# Substitutions in a minibinder against a DUF167 domain-containing protein

The starting design is a helical minibinder of 82 residues that rests its third helix against a DUF167 domain-containing protein. All structures and binding effects described here come from computation rather than measurement.

Target sequence: MKSINVKVSHGKGGISEEEGFIRVHTMEPRENNRANIDVKRQISKYYQVPFTCIRIISGQRSKNKIVEIDL

Starting design: HQQQQIQQEAKKVPKKKRAQYRQLAREVVGGLQKFEQNIQDQQAEDEAEVLIDMLKEVAPPDSPVVRQFKRRLARIRRLRNQ

The initial interface is small. Binder Glu47 lies against target Ile37 and Phe51 and forms a salt bridge with target Lys40. Binder Val50 also contacts Ile37, while binder Leu51 meets Phe51. Each step is built on, and compared with, the working design, meaning the best design up to that point.

## Helix 3 and target Ile37, Lys40 and Phe51

Step 1 combines E47I and L51F, and predicted binding is greatly reduced. Isoleucine cannot reproduce the salt bridge from binder Glu47 to target Lys40, and phenylalanine puts a rigid ring where leucine meets target Phe51. Either could be responsible, and the variant has no reliable placement on the target from which to read new contacts.

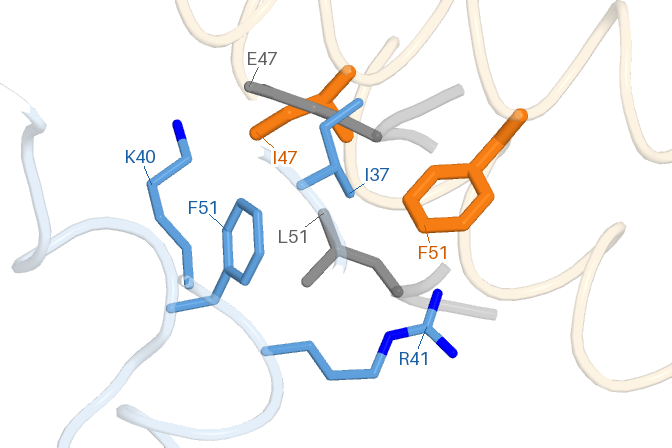
E47I and L51F, with old side chains in gray, new ones in orange, and target Ile37, Lys40, Arg41 and Phe51 in blue. Each close-up shows one of several predicted models, with close polar atoms joined by dashes; the text goes by what most predictions agree on, which may be fewer bonds.

Step 2, Q43M with E47R, comes out far behind in the prediction. Binder Gln43 has no stable contact to lose, whereas arginine at 47 reverses the charge facing target Lys40. Repulsion is a plausible reason that no well-defined complex emerges.

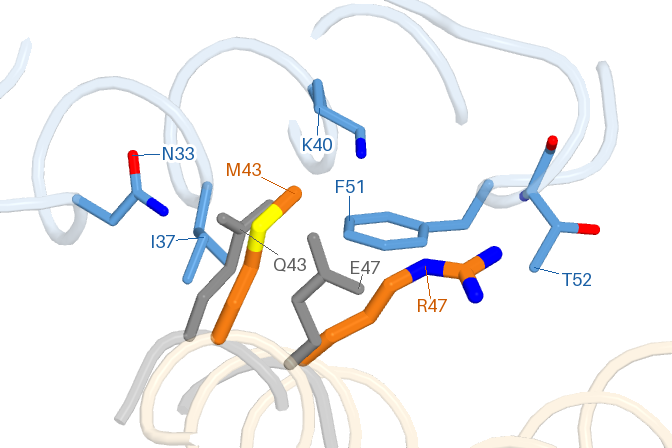
Q43M and E47R overlaid on the earlier pose, with target Asn33, Ile37, Lys40 and Phe51.

Step 3 introduces V50T and L51M, which together are predicted to boost binding. Both positions keep their partners: threonine touches target Ile37 as valine does, and methionine takes over from leucine against target Phe51. Threonine retains valine's branched shape while adding a hydroxyl, and flexible methionine may fit the aromatic ring more closely, though their contributions cannot be separated. Both enter the working design.

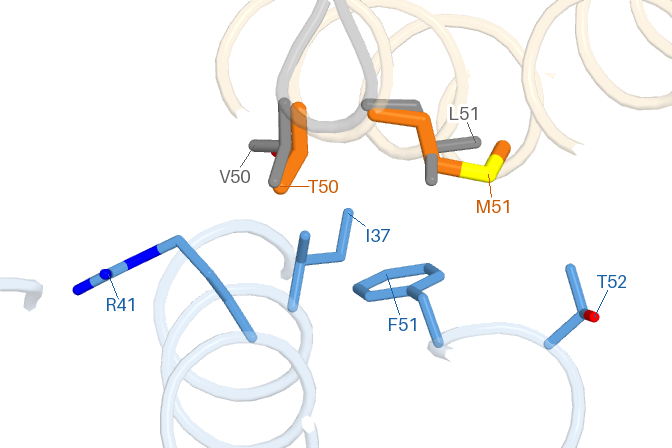
V50T and L51M beside target Ile37, Arg41, Phe51 and Thr52.

## Helix 2 and the middle of helix 3

With E27V and T50W, the step 4 variant is expected to be a much weaker binder. In the working design, Glu27 of helix 2 leans on target Phe51 and Thr50 on target Ile37. Valine shortens the first side chain and removes its charge, while tryptophan may be too bulky for the second site. The resulting binding mode is uncertain.

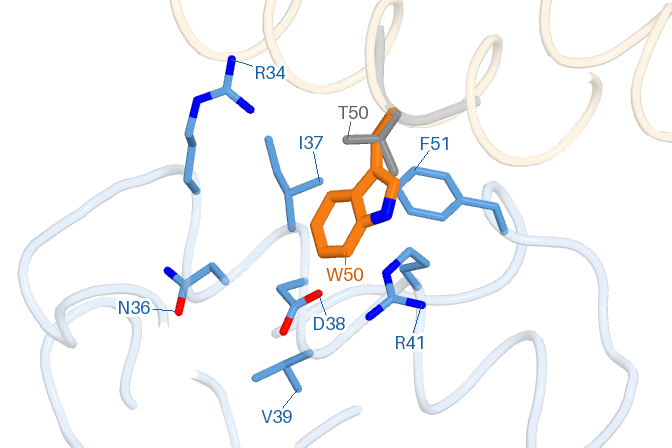
T50W overlaid on the earlier pose, with target Ile37, Asp38 and Arg41.

In step 5, Q23H and E47Q are predicted to be strongly deleterious. Binder Gln23 makes no persistent contact, but Glu47 pairs with target Lys40. Glutamine keeps roughly the shape of glutamate without its charge, so the absence of a dependable complex could reflect the lost salt bridge, although histidine may also contribute.

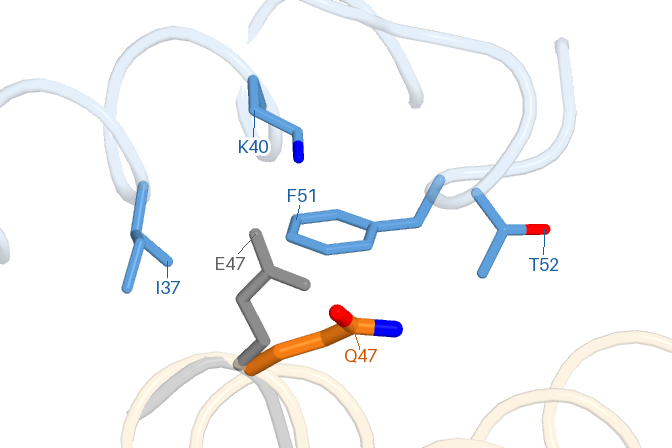
E47Q overlaid on the earlier pose, with target Ile37, Lys40 and Phe51.

Step 6 pairs E47V with M54Y and falls far behind in the prediction. Valine cannot form the salt bridge with target Lys40, and a broad tyrosine ring replaces a methionine that only grazes target Arg41. With the binder's position unresolved, neither lost charge pairing nor crowding can be singled out.

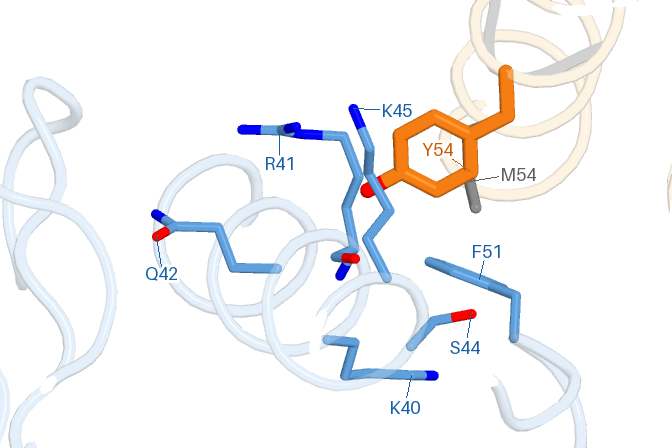
M54Y overlaid on the earlier pose, with target Arg41, Ser44 and Lys45.

E27G and M54L, in step 7, are predicted to diminish binding sharply. Glycine removes the side chain that rests on target Phe51 and may loosen helix 2. Leucine is a milder change, at a position with only slight contact to target Arg41, but no trustworthy arrangement is available to distinguish the effects.

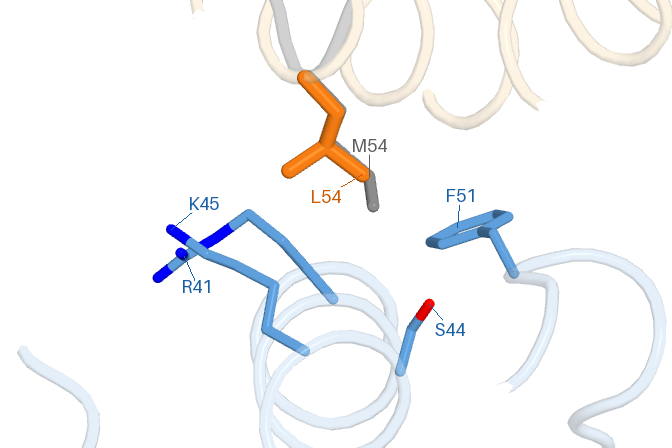
M54L overlaid on the earlier pose, with target Arg41, Ser44, Lys45 and Phe51.

Step 8 makes E27K and M51E, and predicted binding drops steeply. Both original side chains contact target Phe51. The substitutions reverse one charge and introduce another beside this nonpolar ring, where burying a carboxylate would probably be costly. The variant finds no clear seat on the target.

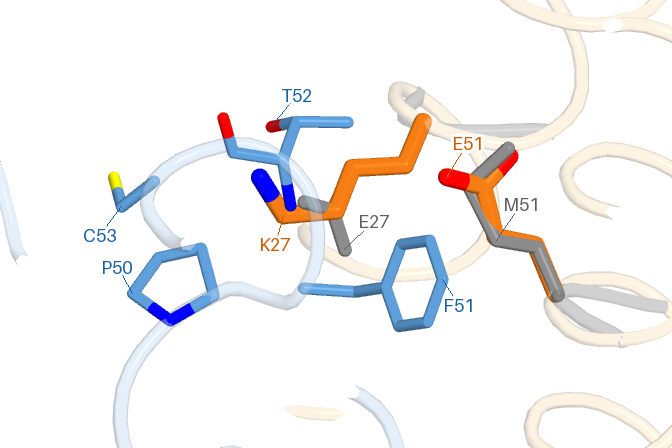
E27K and M51E overlaid on the earlier pose, with target Pro50, Phe51 and Thr52.

## Helix 2 and the surroundings of binder Glu47

Step 9, Q23W with D46E, is expected to give a far weaker binder. Binder Gln23 has no lasting contact, and Asp46 merely brushes target Asn33. Both replacements are larger and might crowd the rim of the interface, but these sparse contacts do not explain why the complex becomes poorly defined.

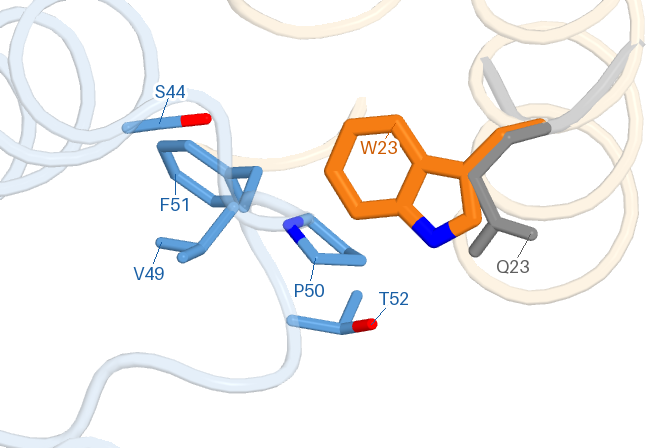
Q23W overlaid on the earlier pose, with target Val49, Pro50 and Phe51.

For E27Q and Q42M in step 10, predicted binding is again greatly reduced. Glutamine is long enough to match the contact of binder Glu27 with target Phe51, and binder Gln42 has no regular partner, yet the variant cannot be placed reliably. The charge at 27 may therefore matter, although an effect of Q42M is not excluded.

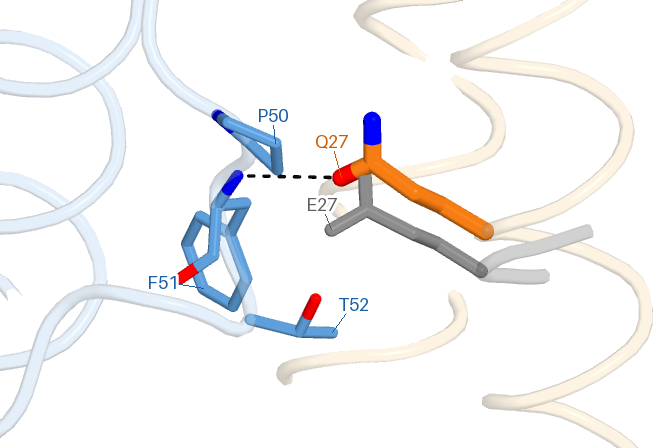
E27Q beside target Pro50, Phe51 and Thr52.

Step 11 combines E27D and E49M and is predicted to be about neutral. Where binder Glu27 touches target Phe51, the shorter aspartate forms a salt bridge with target Arg41, so one interaction may compensate for the other. Binder position 49 has no consistent contact as either glutamate or methionine. Neither substitution is carried forward.

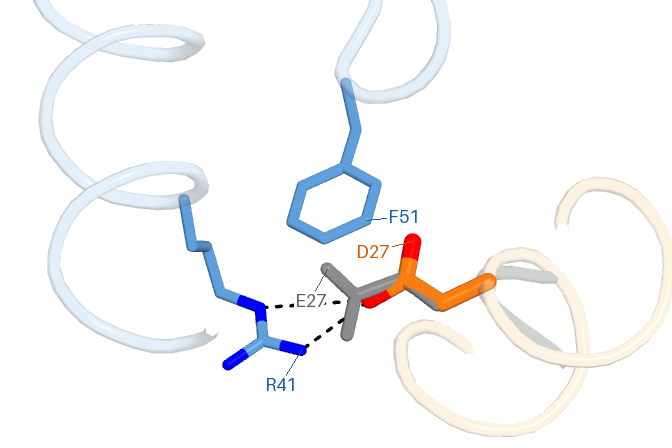
E27D with target Arg41 and Phe51, the old binder overlaid on the new pose.

In step 12, Q23H with E49M comes out far behind in the prediction. Neither original residue engages the target steadily, and the variant has no settled orientation, so contacts offer no explanation. Because E49M is tolerated alongside E27D, suspicion falls on Q23H, which also appears in step 5 but is not tested alone.

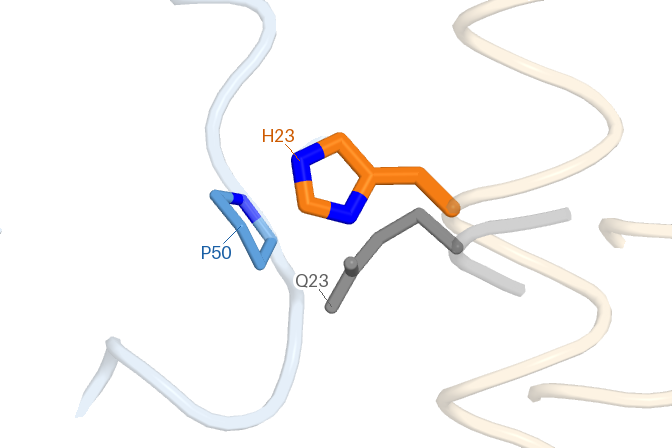
Q23H beside target Pro50.

E27R and E47T are predicted to be highly deleterious in step 13. Arginine brings a positive charge to the contact with target Phe51, and threonine gives up the salt bridge to target Lys40. Losing both acids plausibly suits this lysine- and arginine-bearing surface poorly, and no convincing complex results.

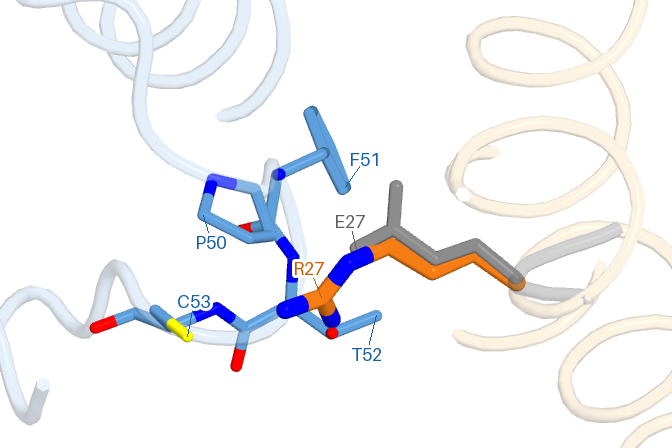
E27R overlaid on the earlier pose, with target Pro50, Phe51 and Thr52.

Step 14 uses E27I and E47W, and the variant is expected to be a much weaker binder. Hydrophobic side chains replace the glutamates that meet target Phe51 and Lys40, leaving the binding geometry undetermined. Added nonpolar surface apparently does not make up for what the acids provide.

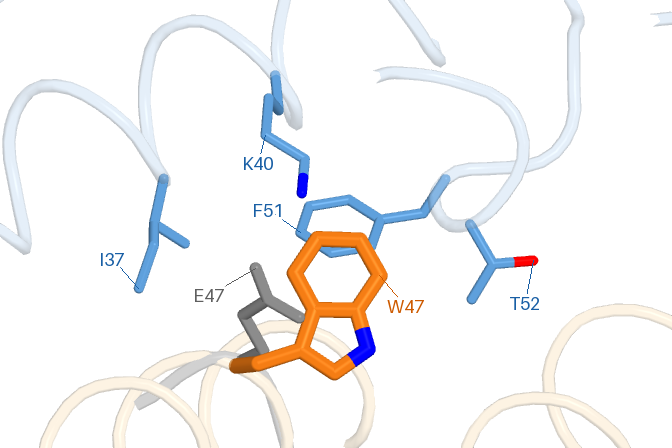
E47W overlaid on the earlier pose, with target Ile37, Lys40 and Phe51.

The step 15 pair, E27K and Q42F, is predicted to diminish binding severely. Lysine reverses the charge beside target Phe51, while phenylalanine replaces a glutamine with no stable contact. As in step 8, the binder cannot be positioned with confidence, which points toward the shared E27K without isolating it.

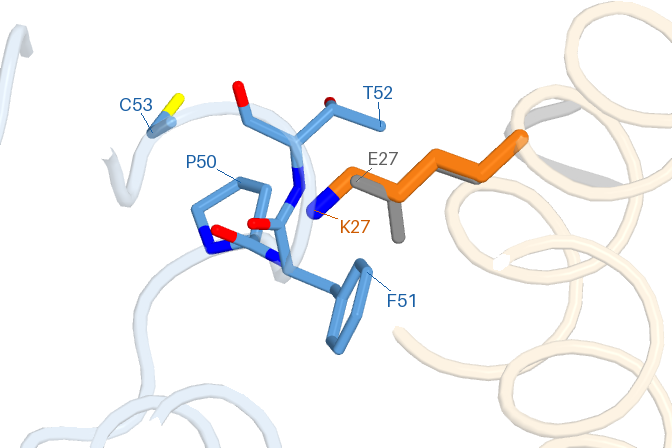
E27K overlaid on the earlier pose, with target Pro50, Phe51, Thr52 and Cys53.

## The contacts around target Asn33 and Phe51

Step 16 introduces D46E and M51R, and predicted binding is much reduced. Glutamate lengthens a side chain that lightly touches target Asn33, and arginine puts a charge in place of the methionine against target Phe51. Crowding or a disrupted nonpolar contact could each account for the lack of a clear binding mode.

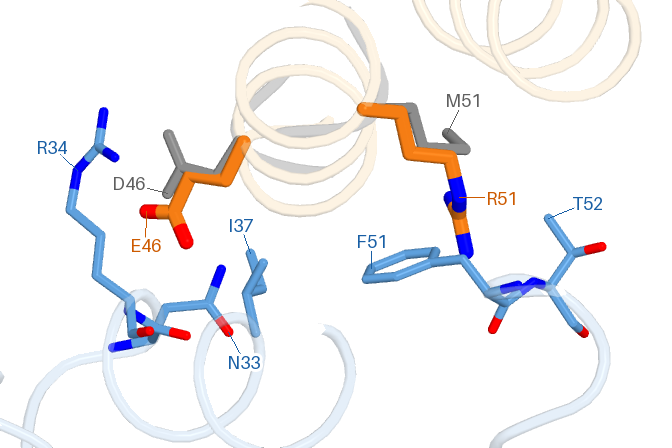
M51R and D46E overlaid on the earlier pose, with target Asn33, Ile37 and Phe51.

Step 17, D46G with K56A, comes out far ahead in the prediction. The binder shifts on the target, and position 46 trades a glancing contact with target Asn33 for one with target Ile37. Position 56 has no steady partner before or after. Removing the aspartate side chain may let helix 3 settle differently, while alanine favors helices and removes a positive charge, but neither substitution can be credited alone.

Both join the working design. In the shifted arrangement, binder Gln43 rests on target Asn33. Binder Glu27 lies against target Pro50, Phe51 and Thr52, with hydrogen bonds to the backbone of Phe51 and Thr52 and to the Thr52 side chain.

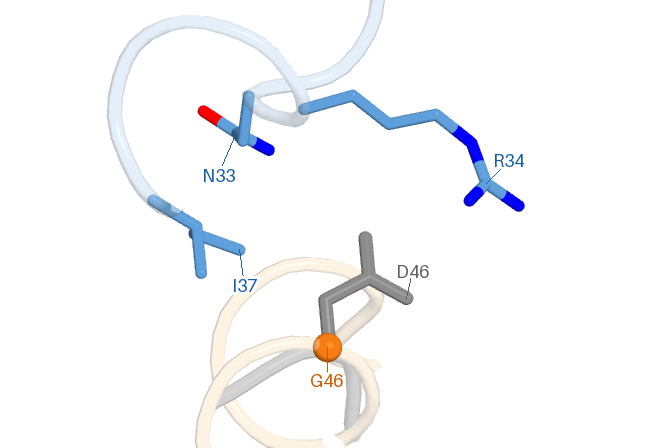
D46G beside target Asn33, Arg34 and Ile37.

Against this working design, Q43R and M51N in step 18 are predicted to be strongly deleterious. Arginine adds length and charge at the contact with target Asn33, and short, polar asparagine is unlikely to cover target Phe51 as methionine does. The complex is too uncertain to show which matters more.

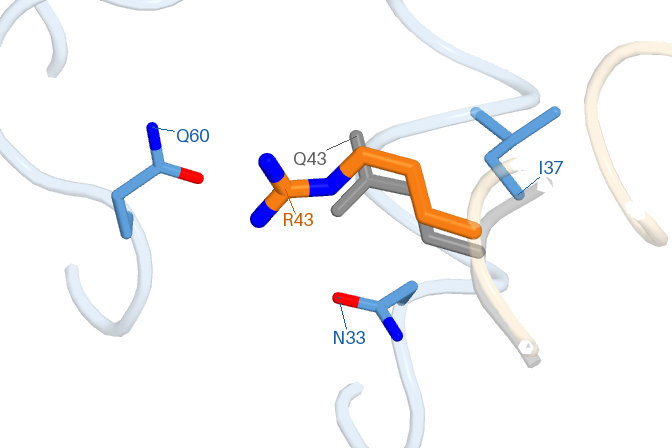
Q43R overlaid on the earlier pose, with target Asn33, Ile37 and Gln60.

Step 19 combines E27K and Q43S, giving what is expected to be a far weaker binder. The lysine side chain cannot accept hydrogen bonds from target Phe51 and Thr52 as glutamate can, and serine may be too short to reach target Asn33. The variant has no dependable placement, and the working design is retained.

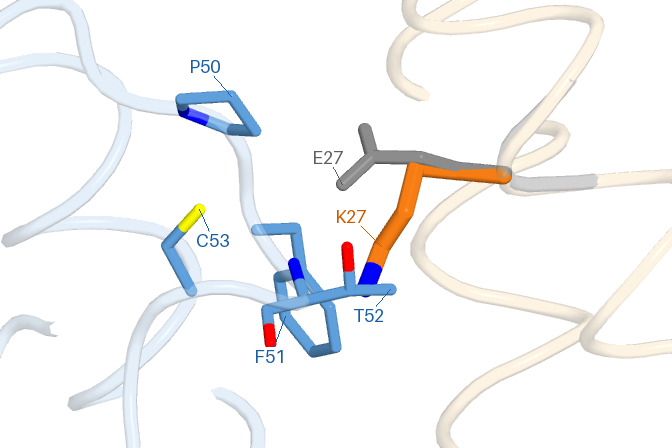
E27K overlaid on the earlier pose, next to target Pro50, Phe51 and Thr52.

## The interface as a whole

The best design overall is that of step 17. It carries D46G, V50T, L51M and K56A, has a confidently modelled interface, and is expected to be a much stronger binder than the starting design.

Final design: HQQQQIQQEAKKVPKKKRAQYRQLAREVVGGLQKFEQNIQDQQAEGEAETMIDMLAEVAPPDSPVVRQFKRRLARIRRLRNQ

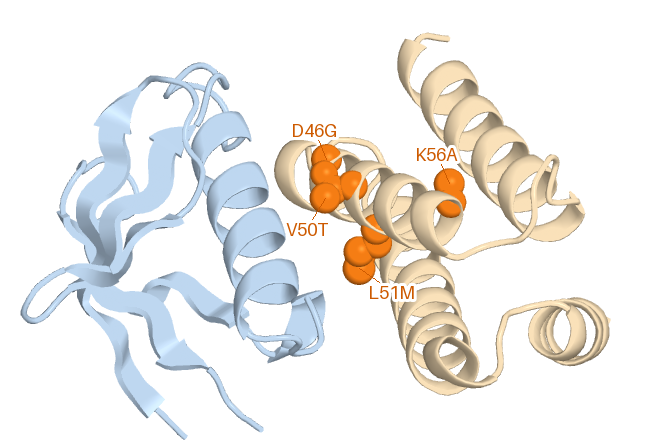
The final complex, with the target in pale blue, the binder in pale orange and the side chains that differ from the start as orange spheres.

The predictions favor a binder that covers target Ile37 and Phe51 with moderately sized side chains and places acids at the neighboring polar sites. On helix 3, binder Thr50 meets target Ile37 and Arg41, Met51 meets Phe51, and Met54 spans Arg41 and Phe51. Binder Glu47 touches Ile37 and Phe51 while pairing with target Lys40. From helix 2, Glu27 hydrogen-bonds to target Phe51 and Thr52. At the rim, binder Gln23 contacts target Pro50, Gln43 contacts target Asn33, and Glu57 forms a salt bridge with target Lys45.

The preferred binder residues are thus glutamate at 47, an acid at 27, a compact side chain at 50 and a flexible nonpolar one at 51, along with glycine at 46 paired with alanine at 56. The predictions disfavor variants that lose either acid, put charged or strongly polar residues at 51, enlarge 46 or 50, or place a ring at 23. Since every substitution is made as part of a pair, these preferences are inferences, best supported at 27 and 47, where the same pattern recurs with many different partners.